Redesigning a small helical binder against a DUF3168 domain protein

The target is a DUF3168 domain-containing protein from Micrococcaceae.

Target sequence: MPSWYPRAEQLVLDWLRAGTSAPVFTETDENLATLAPALKVQVFGGGSSVQMTRSPSVEVCAYAAGRGAALDLMDEADRRMMALAGSGFESRFVDDVRLLFHPSVEPYANTGLHQATATYTIDIRPQ

The starting binder is a 63-residue minibinder.

Starting binder sequence: DDYFDAEEIAELFQKLYKENGGDFEKAYKALQEFVKKNLPSEDFDRDYPIYQRMFRRFFRQNQ

Structure prediction before any mutation:
């Protein structure tokens, strides 16, 4: 087995923060409407040892006051996500980024926001 | 590896959805029971809400 893999959630969080115009979080709270437009990242599908997962999946959510604004932010995030493969960001190697589910948009609860969501799988090389 | 990743879970759900005649609730219950028997429960329990909303988005759009 490889010795260990980069923490996927922190990697994606830092990558999006470094290359998108919106703040990026791993959780949302009641302040979301004042912080929007904003992104949320959540990693899943990695098993009990998420730090050892070669191909974790990532849910990326874009929140904004309108449907079009949420989709525009999601498009920005998507371009950034697709650029992660081969980037060498922070000396970490991601071999591939694949779209697992394409973007969709829906109203977000009773907040006056819309949420656009896409899901990716990333292939991380061990360090 | 004895472990299912999200792409494998998605493929399994698509198969179960077809086998259950496009009934989301039956297919998702079948997925739950399969995973409970074959994967560490803490992994699926952690990810369960994410999988459910992901599949609902996808299959809602394709209904």
């Amino acid at each position: 087995m490889p010795s260990w893999y980069p923490r996927a959630e922190q990697l994606v969080l830092d990558w999006l923060r470094a290359g998108t115009s919106a703040p990026v979080f791993t959780e949302t709270d009641e302040n979301l409407a004042t912080l929007a437009p904003a992104l949320k990242v959540q990693v899943f599908g990695g098993g009990s040892s998420v730090q050892m997962t070669r191909s974790p999946s990532v849910e990326v959510c874009a929140y904004a006051a309108g449907r079009g604004a949420a989709l525009d932010l999601m498009d920005e995030a998507d371009r950034r996500m697709m650029a992660l493969a081969g980037s060498g960001f922070e000396s970490r190697f991601v071999d591939d980024v694949r779209l697992l589910f394409h973007p969709s948009v829906e109203p977000y609860a009773n907040t006056g926001l819309h949420q656009a969501t896409a899901t990716y799988t990333i292939d991380i090389r061990p360090q | 590896d004895d472990y299912f990743d999200a792409e494998e879970i998605a493929e399994l759900f698509q198969k179960l959805y077809k086998e259950n005649g496009g009934d989301f609730e039956k297919a998702y219950k079948a997925l739950q029971e399969f995973v409970k028997k074959n994967l560490p429960s803490e992994d699926f329990d952690r990810d369960y809400p994410i999988y459910q909303r992901m599949f609902r988005r996808f299959f809602r759009q394709n209904q």

Every structure, contact and binding effect described here is the output of a computational prediction, and none has been measured.

The first trial combined three swaps in the binder: D5S in the loop near its start, A10V in helix 1 and R57Q in helix 3. Asp5 lay near the target's Gly45 and Ser55 with little real contact, and Ala10 only grazed Leu100 and Phe101. Arg57 did more, forming salt bridges with the target's Glu59 and Glu106 and resting against Thr117. The set was predicted to be tolerated, with no clear gain or loss, so the starting design remained the incumbent. In the model, Ser5 touched nothing steadily, Val10 packed against Phe101, and Gln57 hydrogen-bonded to Ser104. That new bond and the extra greasy contact may have offset the lost charge pairs.

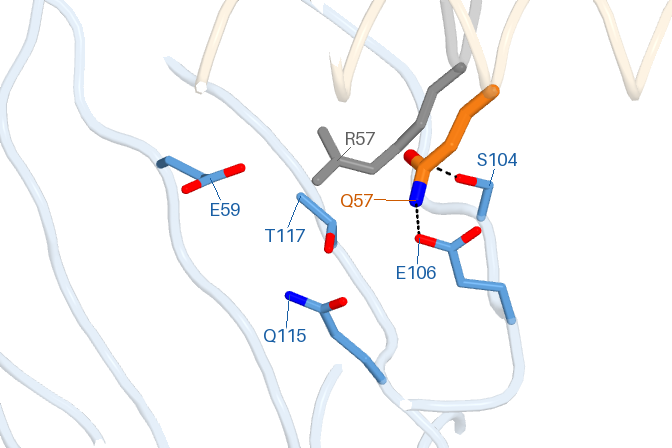
Close-up of R57Q, with the old side chain in gray, the new one in orange and the target's Glu59, Ser104, Glu106, Gln115 and Thr117 in blue. Here and below, any dashes link polar atoms that lie close in one sampled model; a bond that most other predictions lack is treated as absent in the text.

The second trial made two swaps in helix 3, R53L and R60K. Arg53 sat in a mixed setting: it formed a salt bridge with the target's Glu59 and a hydrogen bond with Gln42, though the like charge of Lys40 was close by. Arg60 formed a salt bridge with Glu106. The pair was predicted to bind worse, and the incumbent stood. The model did not settle on a placement for the variant, so its new contacts can't be read. A likely factor is that leucine has no charge to offer Glu59; lysine at 60 at least keeps the positive charge.

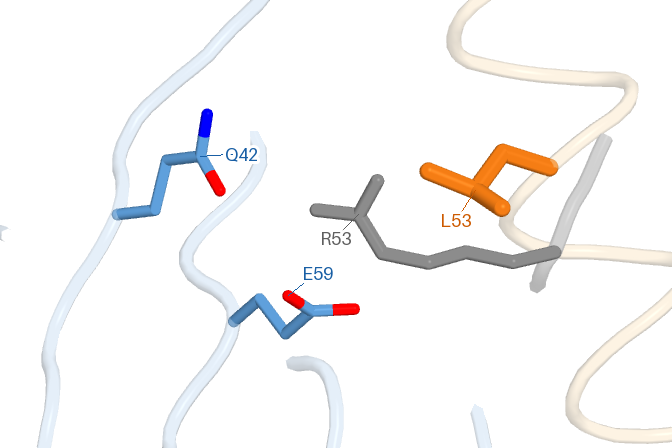
Close-up of R53L, with the target's Gln42 and Glu59.

Next came D47I with R53V, again in helix 3. Asp47 rested on the target's Phe44 and hydrogen-bonded to the backbone of Gly45, while Arg53 had the contacts just described. This trial, too, was predicted to be damaging, and neither swap was kept. With no reliable placement, only the losses can be discussed: valine, like leucine, cannot pair with Glu59. Whether isoleucine at 47 did any harm can't be told from this pairing.

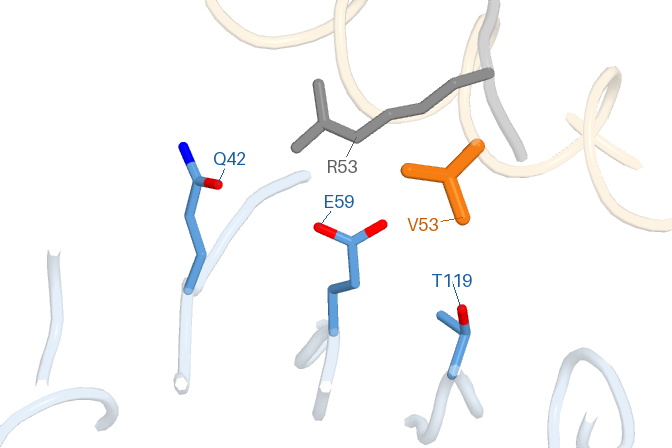
Close-up of R53V laid onto the earlier design's pose, with the target's Gln42, Glu59 and Thr119.

The fourth trial joined D47Y, R53S and R60N. It replaced the same Asp47 and Arg53, along with Arg60 and its salt bridge to the target's Glu106. Binding was predicted to be worse, so the incumbent was unchanged. The variant's position was too uncertain to show what Tyr47 touched. Serine and asparagine are both neutral, so two positive charges facing target glutamates were gone at once, which probably mattered.

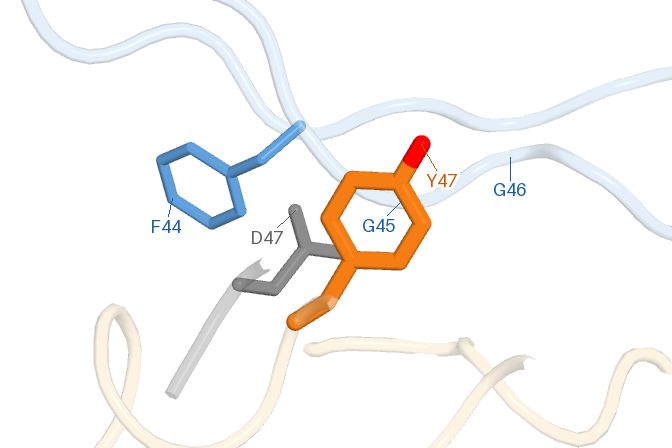
Close-up of D47Y, with the target's Phe44, Gly45 and Gly46.

Then A10G in helix 1 was tried with D47P in helix 3. Ala10 made only light contact with the target's Leu100 and Phe101; Asp47 still had Phe44 and the Gly45 backbone. The prediction was again for worse binding, and both swaps were dropped. No trustworthy contacts came out of the model. Glycine and proline both tend to disfavor helices, so the binder's own fold may have suffered as much as its interface.

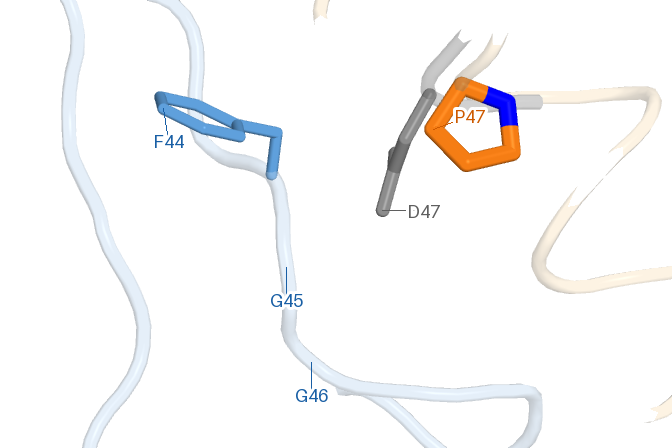
Close-up of D47P laid onto the earlier design's pose, with the target's Phe44, Gly45 and Gly46.

The sixth trial brought together E7Q, D43Y and R60S. Glu7, in helix 1, formed a salt bridge with the target's Arg98 and lay against Thr121. Asp43, in helix 3, packed on Gly47 and hydrogen-bonded to the backbone of Ser48, and Arg60 paired with Glu106. The trio was predicted to be damaging, and the incumbent held. The model left the binder's position unresolved. Two of the swaps removed a charge that had an opposite partner on the target, a plausible cause, though the trial cannot divide the blame.

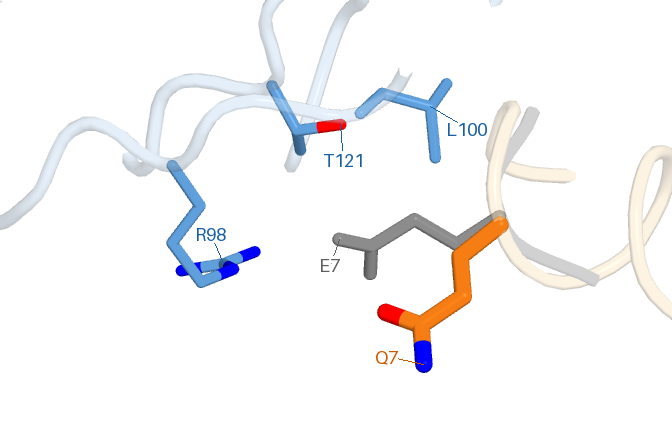
Close-up of E7Q, with the target's Arg98, Leu100 and Thr121.

M54F and R60D followed, both in helix 3. Met54 packed into a greasy patch of the target made by Phe44, Leu100, Phe101 and Thr119, and Arg60 faced Glu106. Predicted binding got worse, and nothing was carried forward. Without a dependable placement, the fit of Phe54 stays unknown. At position 60 the swap put a negative charge where a positive one had met a glutamate, so repulsion is a reasonable suspect.

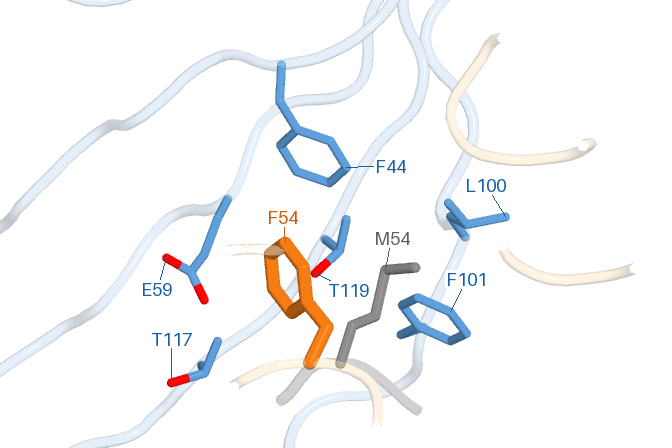
Close-up of M54F, with the target's Phe44, Glu59, Leu100, Phe101, Thr117 and Thr119.

The eighth trial placed two larger side chains on helix 1, E7W and A10I. Glu7 had its salt bridge to the target's Arg98 and its contact with Thr121; Ala10 had its faint touch on Leu100 and Phe101. This pair was also predicted to bind worse, leaving the incumbent in place. No clear pose emerged to show where the new side chains went. Tryptophan gave up the charge that met Arg98, and the added bulk may have been hard to fit.

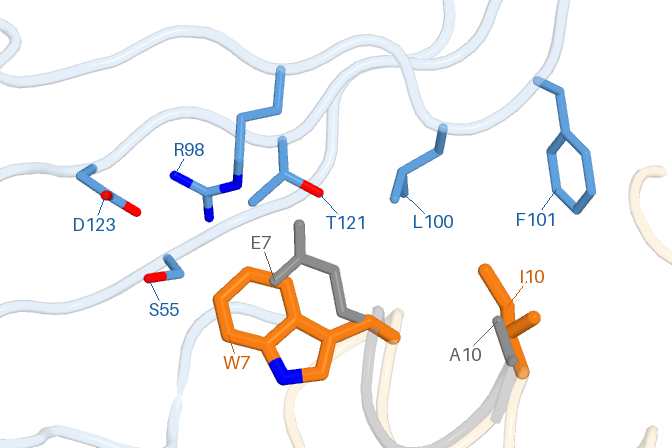
Close-up of E7W and A10I, with the target's Ser55, Arg98, Leu100, Phe101, Thr121 and Asp123.

I50V and F55Y were tried together in helix 3. Ile50 packed on the target's Gln42 and Phe44, and Phe55 on Phe101. The outcome was predicted to be damaging, and the incumbent kept both original residues. The new contacts could not be resolved. Valine is smaller than isoleucine and tyrosine more polar than phenylalanine, so weaker greasy packing may be the reason.

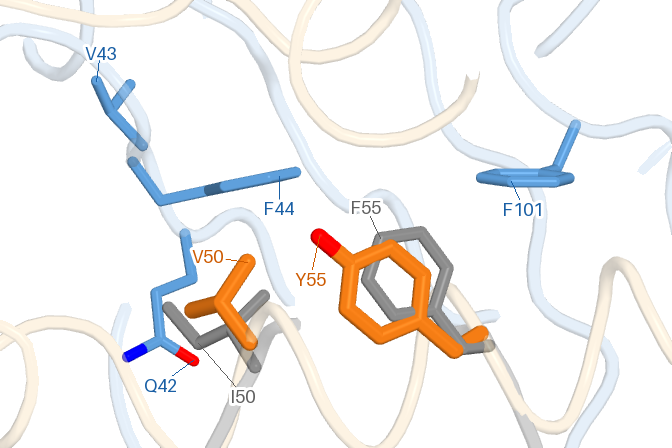
Close-up of I50V and F55Y laid onto the earlier design's pose, with the target's Gln42, Val43, Phe44 and Phe101.

Position 50 came up again with I50Y, now beside R60N. The old residues were Ile50, on the target's Gln42 and Phe44, and Arg60, paired with Glu106. Worse binding was predicted once more, and the swaps were set aside. The model could not place this variant firmly either. Tyrosine is bulkier than isoleucine and asparagine lacks arginine's charge; either could have contributed.

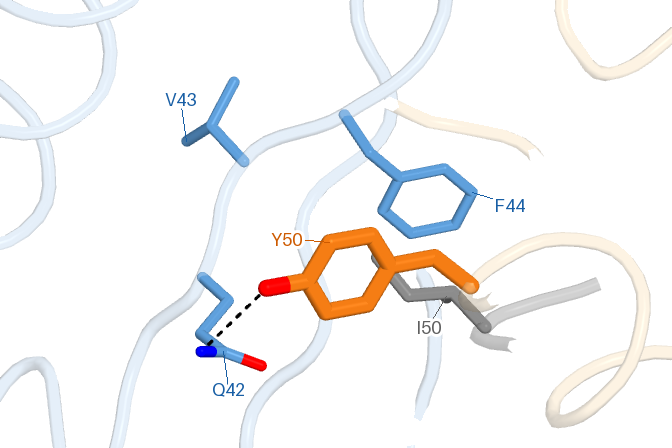
Close-up of I50Y, with the target's Gln42, Val43 and Phe44.

The eleventh trial combined G22D in a loop, S41E in helix 3 and R57K in helix 3. Gly22 and Ser41 had no steady contact with the target, whereas Arg57 had its salt bridges to Glu59 and Glu106 and its packing on Thr117. The set was predicted to be advantageous by a large margin, and all three swaps entered the new incumbent. The binder shifted on the target. Lys57 now packed on Phe101 and hydrogen-bonded to Thr117 and to the backbone of His102 and Thr117. Asp22 and Glu41 still touched nothing, Phe13 gained packing on Phe101, and Glu7 lost its salt bridge to Arg98. The lysine's new bonds are the likeliest source of the gain, but it was not tested alone.

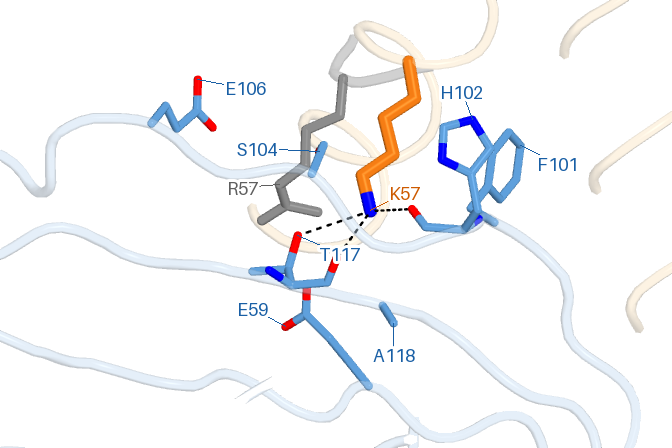
Close-up of R57K, with the target's Glu59, Phe101, His102, Ser104, Glu106, Thr117 and Ala118.

From that design, Y3S in the first loop was paired with D47Y in helix 3. Tyr3 packed on the target's Gly45, and Asp47, after the shift, hydrogen-bonded to Gln42. The pair was predicted to bind better, and both swaps were carried forward. The pose moved again. Ser3 hydrogen-bonded to the backbone of Gly45, Tyr47 packed on Phe44, and Ala6 regained its packing on Phe44. Aromatic contact between Tyr47 and Phe44 probably helped. The same D47Y had been part of a losing set earlier, so its value seems to depend on its company.

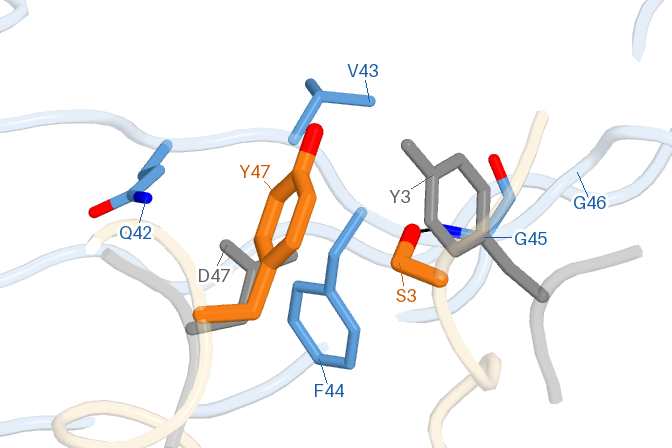
Close-up of D47Y and Y3S, with the target's Gln42, Val43, Phe44, Gly45 and Gly46.

D1H, R56H and R60S made up the next trial. Asp1 brushed the target's Gly45 and Gly47, while Arg56 and Arg60 both formed salt bridges with Glu106. The set was predicted to be tolerated, with binding about level, so the incumbent did not change. None of the three new residues held a steady contact. Phe58 regained packing on Phe101 and Gln61 hydrogen-bonded to the backbone of His102, which may have made up for the missing charge pairs.

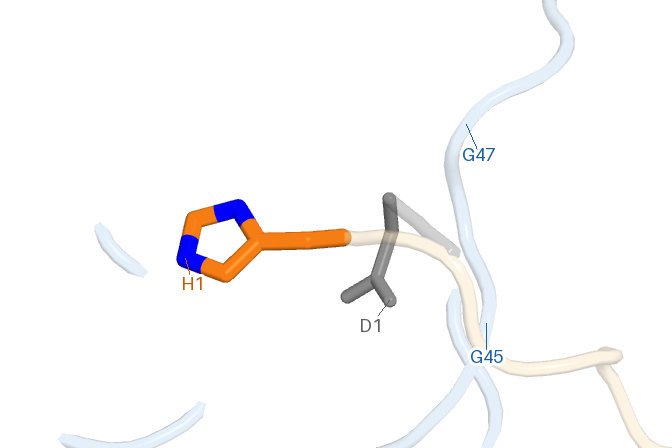
Close-up of D1H, with the target's Gly45 and Gly47.

The fourteenth trial took F4L, D23S and K57Q together. Phe4 made slight contact with the target's Phe44 and Gly45, and Asp23 made none. Lys57 packed on Phe101, Ser104 and Thr117 and held its hydrogen bonds at His102 and Thr117. The result was predicted to be severely damaging, and the incumbent stayed. The variant had no dependable placement. Losing lysine's contacts is the leading suspect, although glutamine had been tolerated here in the starting design, before the binder shifted.

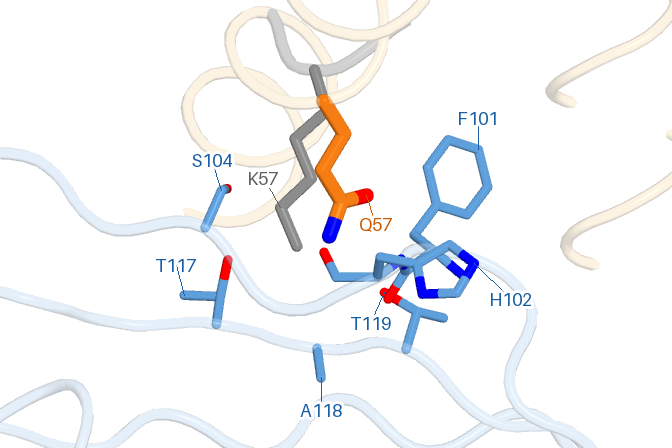
Close-up of K57Q laid onto the earlier design's pose, with the target's Phe101, His102, Ser104, Thr117, Ala118 and Thr119.

D1E, A6S and E7H came next. Asp1 skimmed Gly45 and Gly47 of the target. Ala6 packed on Phe44, and its backbone hydrogen-bonded to Ser57. Glu7 now only grazed Leu100. Much worse binding was predicted, and none of the swaps was kept. Glu1 moved to a light touch on the target's Tyr5, His7 had no steady contact, and Ser6 lost both the packing and the backbone bond. A polar serine suits greasy Phe44 less well than alanine, which may explain part of the drop.

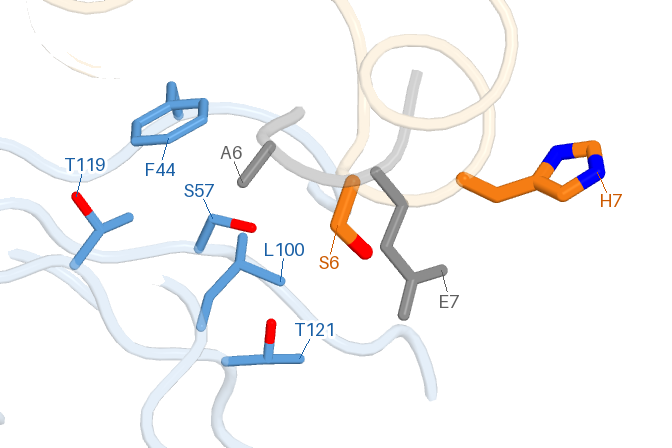
Close-up of A6S and E7H, with the target's Phe44, Ser57, Leu100, Thr119 and Thr121.

The last trial paired D1S with Y47I. Asp1 lightly touched the target's Gly45 and Gly47, and Tyr47 packed on Phe44. The pair was predicted to be advantageous, and both swaps were carried forward. Ser1 kept the same light touch, while Ile47 made less contact with Phe44 than tyrosine had. Arg46 gained a hydrogen bond to the backbone of Val43 but lost its own backbone's bond to Gln42. These contacts do not clearly explain the improvement.

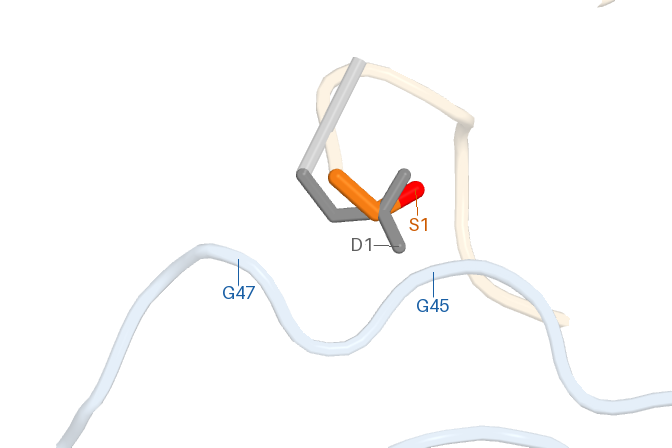
Close-up of D1S, with the target's Gly45 and Gly47.

That left the best design of the run, predicted to bind far better than the start. It carries D1S, Y3S, G22D, S41E, D47I and R57K.

Final binder sequence: SDSFDAEEIAELFQKLYKENGDDFEKAYKALQEFVKKNLPEEDFDRIYPIYQRMFRKFFRQNQ

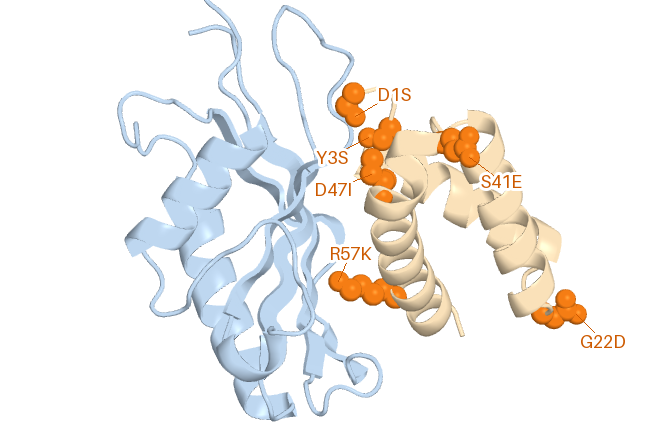
The whole final complex, with the target in pale blue, the binder in pale orange and the side chains that differ from the start as orange spheres.

What does this target want from a binder? The predictions favor a greasy face on helix 3 with positive charges beside it. Ile50 and Met54 cover Phe44, and Met54 also reaches Phe101; valine and tyrosine at 50, and phenylalanine at 54, appeared only in losing sets. Arg53 faces Glu59, and each set that replaced it with a neutral residue was predicted to bind worse. At 57, lysine looks best, reaching Phe101, His102 and Thr117, and glutamine looks risky once the binder has shifted.

On helix 1, the predictions favor a small, nonpolar residue at 6, against Phe44, and Phe13 against Phe101. Position 10 tolerated valine, but glycine and isoleucine fell in losing sets. In the first loop, serine at 3 can bond to the Gly45 backbone.

Some lessons are softer. Arg56 and Arg60 suit Glu106, yet losing both together was tolerated in the shifted pose; a negative charge at 60 still seems unwise. Position 47 accepted tyrosine and then isoleucine only after the shift, and proline there is best avoided. Since every trial changed several residues at once, each of these preferences is a lead to test singly, not a settled rule.